Mutating a minibinder against a Clostridiaceae UspA domain

The target is a UspA domain-containing protein from a Clostridiaceae bacterium.

Target sequence: MKTRKQERKKTVLVWVTNPDACQSIVSAGRKLADDNKVELVIVSIQGSIKGDWNNRASDLKKLSEAAKSADAELTVVYSDDMYEAAHDTIKRFKPMIMVTGLPGNLGAGSFLEQIMNMAPGVPIYSVDMKENMKRLDTISLRIS

Starting binder: QKVSVKVKLRVKDKNGNSLTVEFRMPNVPASKKEKIKEKLIYFIIAMAELYLNEDDEDEFAKEYLKEIKKEIRELFKELQ

A model of the two together, with the target as the first chain:
Amino acid sequence: MKTRKQERKKTVLVWVTNPDACQSIVSAGRKLADDNKVELVIVSIQGSIKGDWNNRASDLKKLSEAAKSADAELTVVYSDDMYEAAHDTIKRFKPMIMVTGLPGNLGAGSFLEQIMNMAPGVPIYSVDMKENMKRLDTISLRIS
Amino acid sequence: QKVSVKVKLRVKDKNGNSLTVEFRMPNVPASKKEKIKEKLIYFIIAMAELYLNEDDEDEFAKEYLKEIKKEIRELFKELQ
């Protein structure tokens, strides 16, 4: 009996936090996915719906348009525990590369640092509004 | 007592593009579990309608979304 080689489906995972600025990030993710011949997935993790929850219909429209233009699956997760949701997302999509926008202040930096710890060895790139990419590492996050 | 609520829906449009919406809510009072699940389902349906509508914005879905959000917030005020 032969043992089949199992190939894990890998992805490029784009984290989107700001729908108004997501197009450049998603475009960079599409290029990376094409270059590596893997699927592109876009994930937006939204905070708790119990508190200050402001997901508007226009925000979904912007995310949807970016995802559709990039031929990418869109996943929106509403969670009271964003780190648990991110961990589950990483396990589910098995990213080989992760892409995000520029880190915000303390909040965005903390989330990005946690993602790096959840997927050690997976490169993370930040993308600015001009589609310039920079690889992030632990030393860069500690300095900032 | 508290329980977890998870609601998930995936829809595909006519071009094969897909949207997955997922709610993950730990620490929901057990007495409110079914009511909260119902409101989250209505919210997901409204999101699916907005996702699928390519030609114009669905004003009914937008207004329904606003009302569901308000109802969800009212349900959670009882925890304070």

All structures and changes in binding described here are computed predictions, with nothing measured at the bench.

The first variant, M25->E/L40->M/F43->Q, is more likely to bind than the starting design, by the model. In the binder's first helix, F43 packed against target W53 and Y78, whereas Q43 only grazes I49 and W53, and M40 loses the faint contact L40 had with target I49. On the second strand, E25 gives up packing on target I49 and sits near the like-charged D80. These losses don't explain the gain, though the binder also shifts on the target. This becomes the running best.

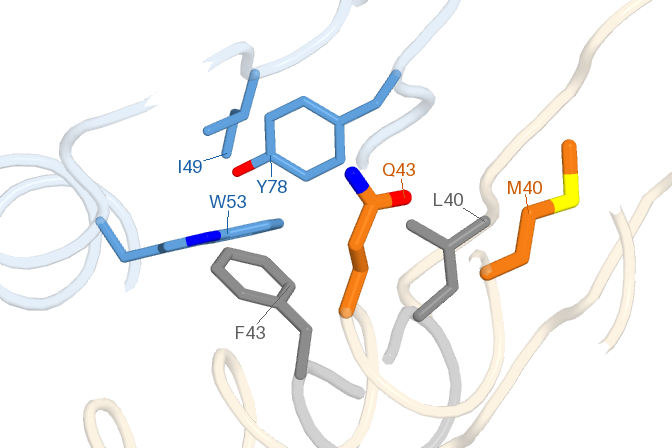
F43->Q and L40->M near target I49, W53 and Y78, with old side chains gray, new ones orange and target residues blue. Here and below, any dashes link polar atoms that lie close in one sampled model; the discussion ignores those that don't recur across predictions.

T20->V/E22->Q/R24->I/L50->F is expected to be a much weaker binder than the running best. Binder positions 20, 22 and 24 keep their backbone hydrogen bonds to the target's L74 to Y78 strand. However, I24 loses arginine's salt bridges to target E84 and D88, and Q22 trades a salt bridge to target R92 for a hydrogen bond. V20 and F50 add packing on target E73 and N54, respectively. Lost charge pairing is a plausible cause, but the mutations aren't separated here.

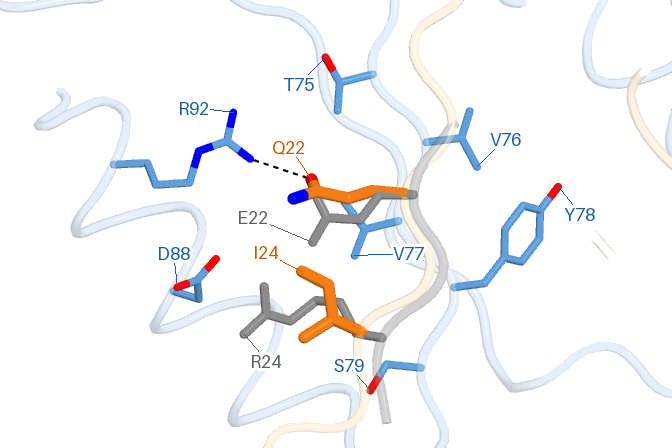
R24->I and E22->Q beside target T75 through S79, D88 and R92.

With E22->W/Q43->L/L50->D, the model finds binding far less likely. It cannot place the binder reliably, so there are no new contacts to read. Tryptophan may be too bulky for a strand position that paired with target V76 and Y78, or aspartate may be a poor neighbor for target W53, which binder L50 packed against.

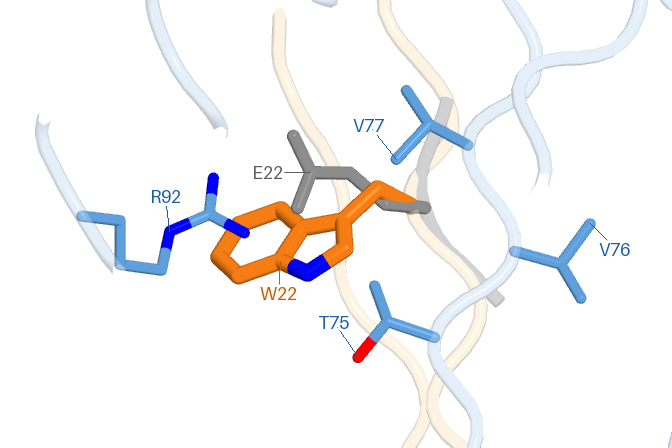
E22->W with target T75, V76, V77 and R92.

E22->I/M47->G/K69->L/F76->L is predicted to be helpful. Binder E22 had a salt bridge to target R92 but also lay near the negative D88. I22 keeps the backbone pairing and packs on target T75 and V77, a reasonable fit for a branched, strand-favoring side chain. G47 gives up methionine's packing on target W53 and L60, the binder shifts, and its Y51 now rests on target W53 and A57. Binder positions 69 and 76 have no stable contact before or after. No single mutation can take the credit, and all are carried into the new running best.

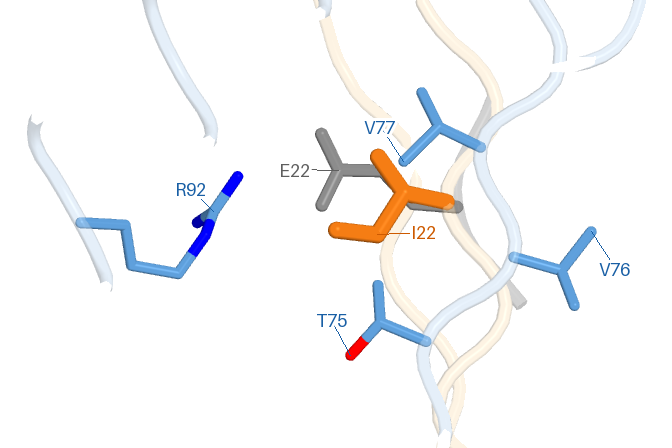
E22->I next to target T75, V76, V77 and R92.

Next is N15->D/V21->M/Y64->K, which is much less likely to bind, by the model. D15, in a binder loop, gains a salt bridge to target K68, and M21 on the strand reaches target L60 as well as Y78. In the second helix, though, K64 only brushes target S64, where the tyrosine had packed. The added contacts apparently don't make up for what is lost.

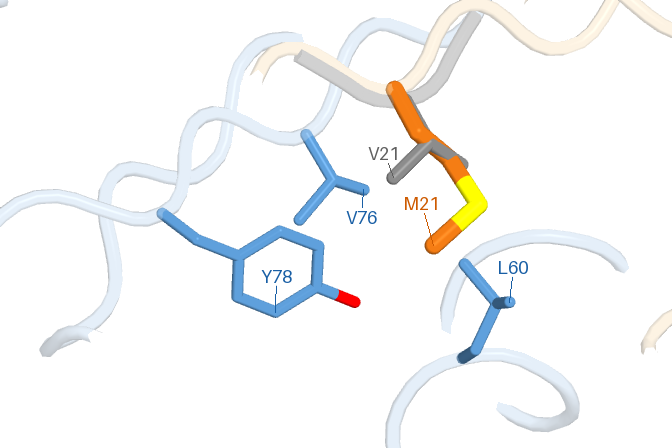
V21->M among target L60, V76 and Y78.

F23->E on its own is predicted to be very harmful. Binder F23 projects from the pairing strand and packs against target W53 and Y78, and with glutamate there the model finds no dependable arrangement of the complex. The likely reason is that a charged group, costly to strip of water, replaces a ring well suited to those aromatic neighbors.

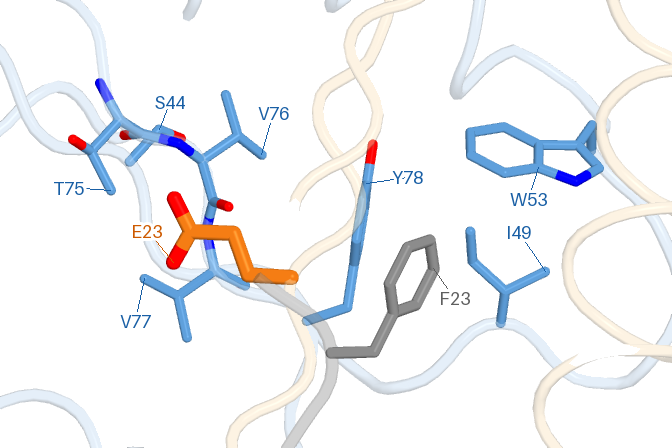
F23->E laid onto the earlier design's pose, with target S44, I49, W53 and T75 through Y78.

Y64->K alone gives what is expected to be a much weaker binder. Again the tyrosine's packing on target S64 dwindles to a glancing touch. This mutation is therefore enough for a large predicted loss without N15->D or V21->M. A flexible lysine probably covers the target helix less well than a broad ring, and its charge may be unwelcome near target K61.

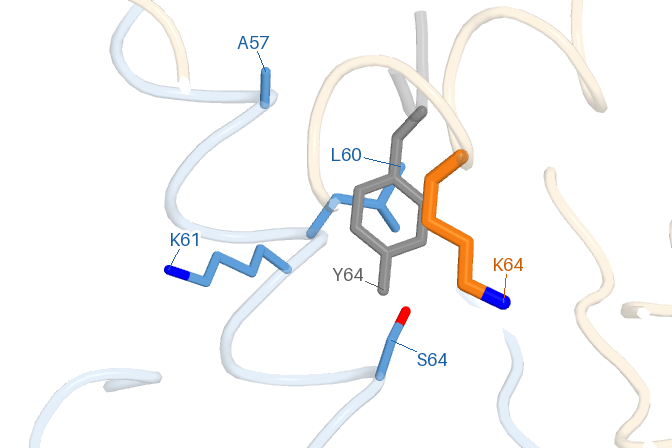
Y64->K facing target A57, L60, K61 and S64.

K6->Y is predicted to be harmless, but no real help. On the binder's first strand, K6 had no lasting target contact, while Y6 hydrogen bonds to target D88. Meanwhile binder S4 loses its hydrogen bond to target E84, and binder R24 rearranges its contacts. The gains and losses seem to cancel, and the running best keeps K6.

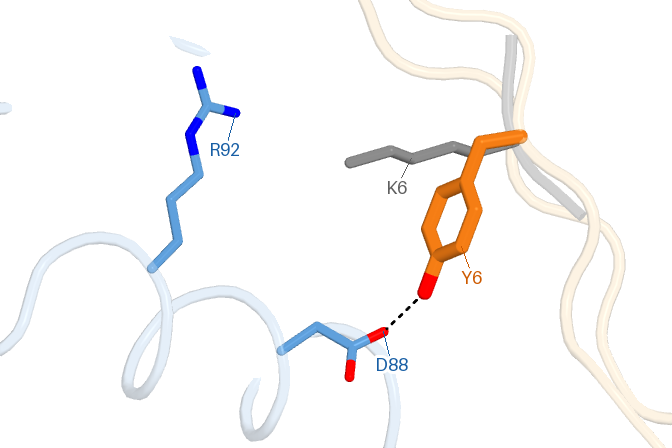
K6->Y near target D88 and R92.

The model rates N17->Q/T20->W/F60->Q/Y64->D as far less likely to bind. Several new contacts look attractive: Q17 hydrogen bonds to the backbone of target A72, W20 to target E73, and D64 forms a salt bridge with target K68. But binder F60 and Y64, which packed on target K61 and S64, are both gone. Since lysine at 64 also fared badly, I suspect the ring matters more than either charge, though the other mutations may contribute.

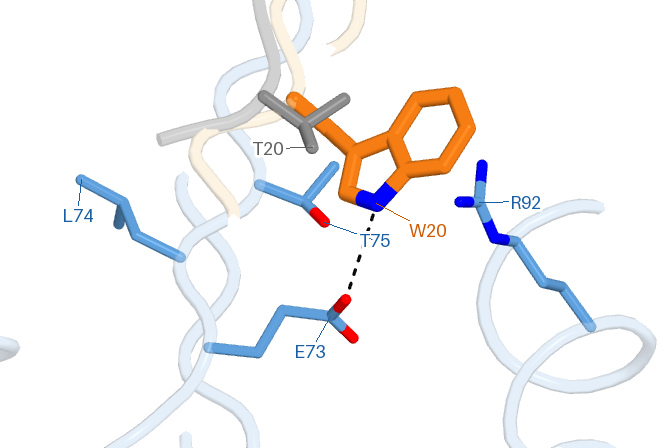
T20->W beside target E73, L74, T75 and R92.

K6->S/D56->S/A61->V/L65->A is expected to be a weaker binder. Binder positions 6 and 56 have no persistent target contact either way, and V61 packs on target A57 just as alanine did. The clearest change is in the second helix at 65, where leucine packed on target W53 and alanine doesn't reach. Binder Y51 also loses target A57. Thinner hydrophobic cover on this helix is a likely explanation.

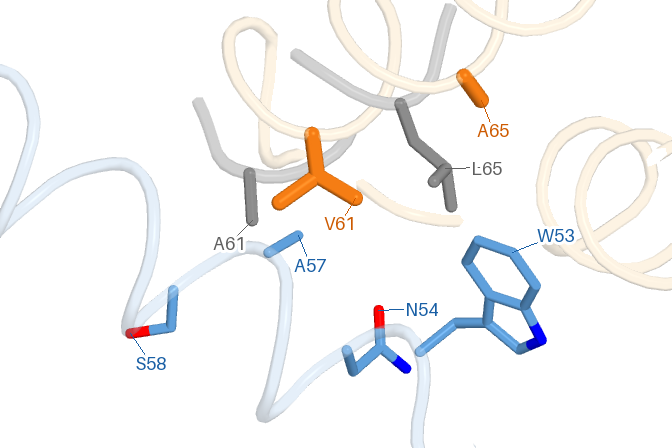
A61->V and L65->A opposite target W53, N54, A57 and S58.

For N15->T/N17->D/I68->E, the predicted effect is very harmful. T15 and D17 have less contact with target K68 than the asparagines did, and E68 loses the packing that binder I68 made on target W53. Binder Y51, F60 and A61 also lose contacts with target W53, K61 and A57, respectively. A charge in this hydrophobic patch may loosen the whole helical side of the interface.

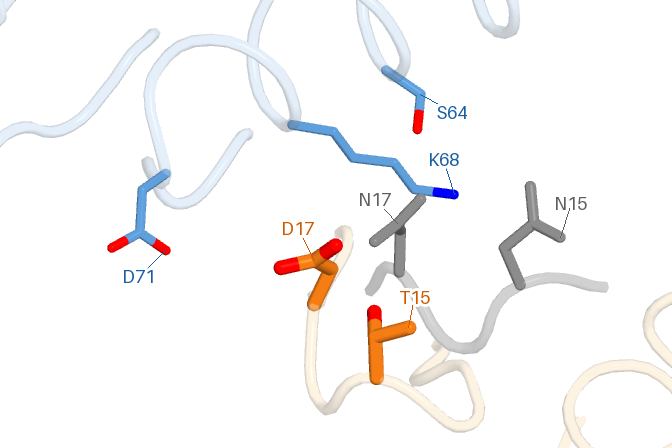
N17->D and N15->T near target S64, K68 and D71.

The single mutation I68->Y also makes binding much less likely, by the model. The tyrosine doesn't take over isoleucine's packing on target W53 and only skims target L60. With both glutamate and tyrosine losing that contact, binder position 68 seems to need a compact aliphatic shape, and a large ring is no substitute.

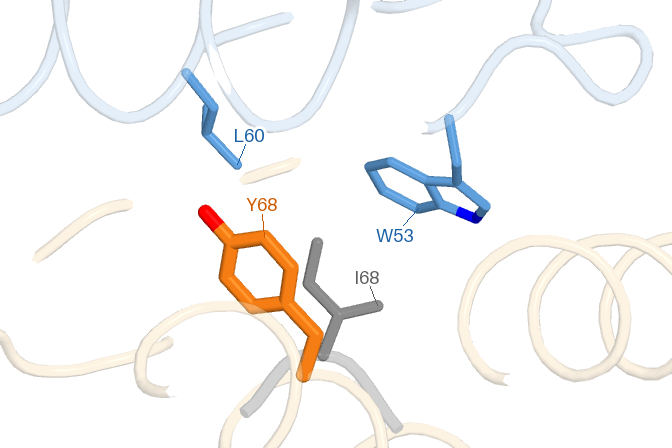
I68->Y with target W53 and L60.

S18->V is expected to be a stronger binder. Neither serine nor valine makes a stable target contact at this position, so the interface doesn't explain it. Valine favors beta structure and might steady the binder's second strand just ahead of the pairing segment, but that is a guess. V18 joins the running best.

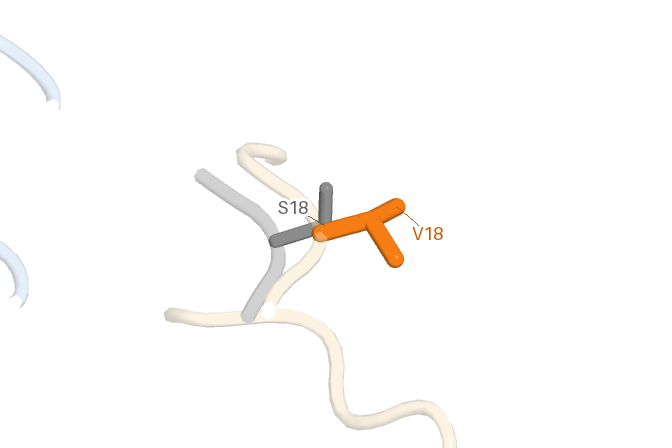
S18->V, with no target residue close enough to be drawn.

R24->V is predicted to do a great deal of harm. Binder R24 formed salt bridges with target E84 and D88, packed on V77, A85 and D88, and paired its backbone with Y78. V24 keeps none of this, lying against target I49 in a different binding pose. Along with the earlier isoleucine variant, this suggests that a long, positive side chain helps anchor this end of the strand.

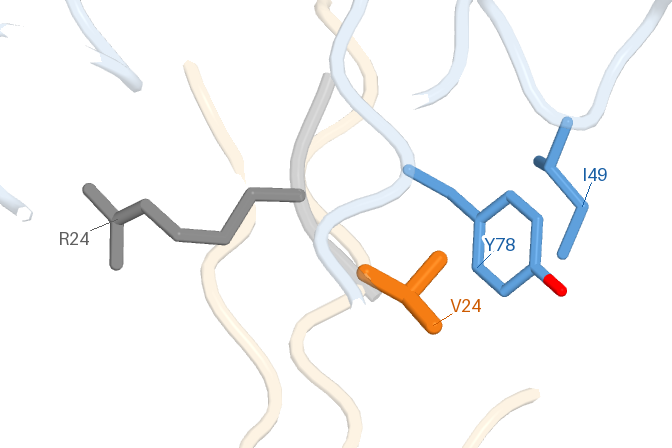
R24->V with the old binder laid onto the new pose, showing target I49 and Y78.

R24->K/E25->D/G47->T/L65->A is less likely to bind than the running best, by the model. K24 preserves the salt bridges to target E84 and D88, which may be why the drop is milder than with valine. D25, like E25, makes no steady contact, and T47 adds packing on target W53. A65, however, loses target W53 and A57, and binder A61 and Y64 lose packing too. Both variants containing L65->A fall back, which points toward the leucine without isolating it.

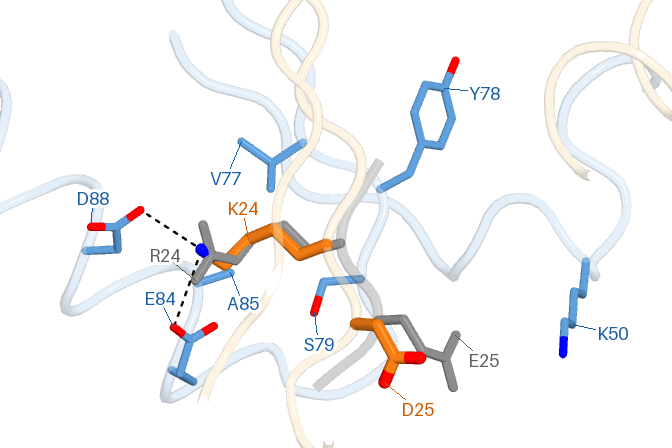
R24->K and E25->D near target K50, V77, Y78, S79, E84, A85 and D88.

I22->T/R24->V/L65->K is expected to be a far weaker binder, and the model settles on no trustworthy pose. The replaced residues had packed on target V77, paired with the charges of target E84 and D88, and covered target W53 and A57, respectively. R24->V was already very harmful alone in the predictions, so this says little about the other mutations.

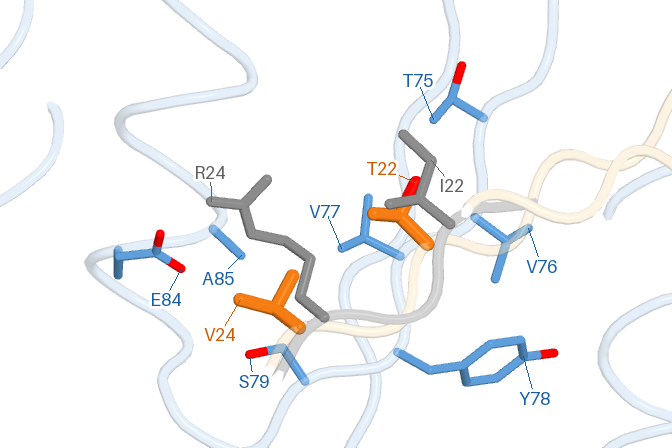
R24->V and I22->T laid onto the earlier design's pose, with target T75 through S79, E84 and A85.

F23->E/G47->Y/Y51->W/A61->H is predicted to be severely harmful, again with no reliable placement. Binder G47, Y51 and A61 all lay against the target's W53 to A57 stretch, so larger side chains could crowd it. But F23->E had the same effect by itself, and the others can't be judged from this variant.

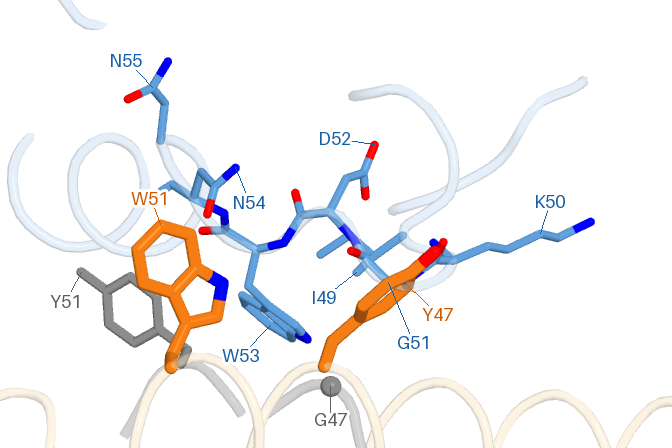
Y51->W and G47->Y laid onto the earlier design's pose, beside target I49 through N55.

The best design overall is the S18->V variant, carrying S18->V/E22->I/M25->E/L40->M/F43->Q/M47->G/K69->L/F76->L relative to the start. By the model it is far more likely to bind than the starting design, and its interface is predicted with confidence.

Final binder: QKVSVKVKLRVKDKNGNVLTVIFREPNVPASKKEKIKEKMIYQIIAGAELYLNEDDEDEFAKEYLKEILKEIRELLKELQ

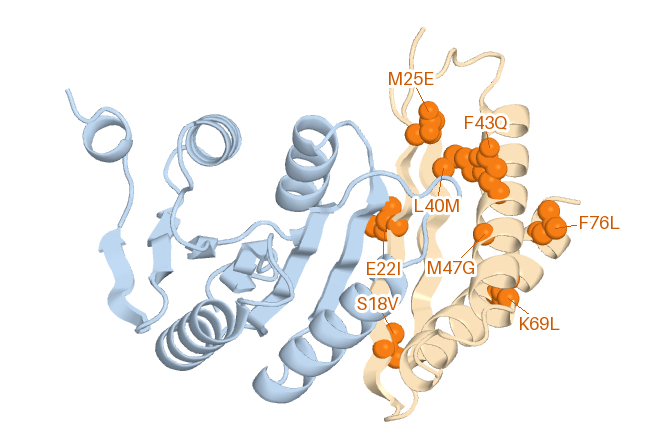
The whole final complex, with the target pale blue, the binder pale orange and side chains that differ from the start as orange spheres.

For this target, the predictions favor a binder strand that pairs with target L74, V76 and Y78 through the backbones of binder positions 20, 22 and 24. Along it, they favor an aromatic F23 against target W53 and Y78, and a long, positive side chain at 24 for target E84 and D88, with arginine the best supported. Isoleucine at 22 suits target V77 and valine at 18 is predicted to help from outside the interface, though only the latter was tested alone.

On the helical side, the predictions favor shape-matched packing: aliphatic I68 and probably L65 on target W53, and a ring at binder 64 against target K61 and S64. Binder Y51, F60 and A61 complete that surface, but were never changed singly. What they disfavor is a charge at binder 23, 64 or 68, a bulky ring at 68, a short hydrophobic residue at 24, and probably trimming 65. New hydrogen bonds or salt bridges at the rim never made up for giving away those central contacts.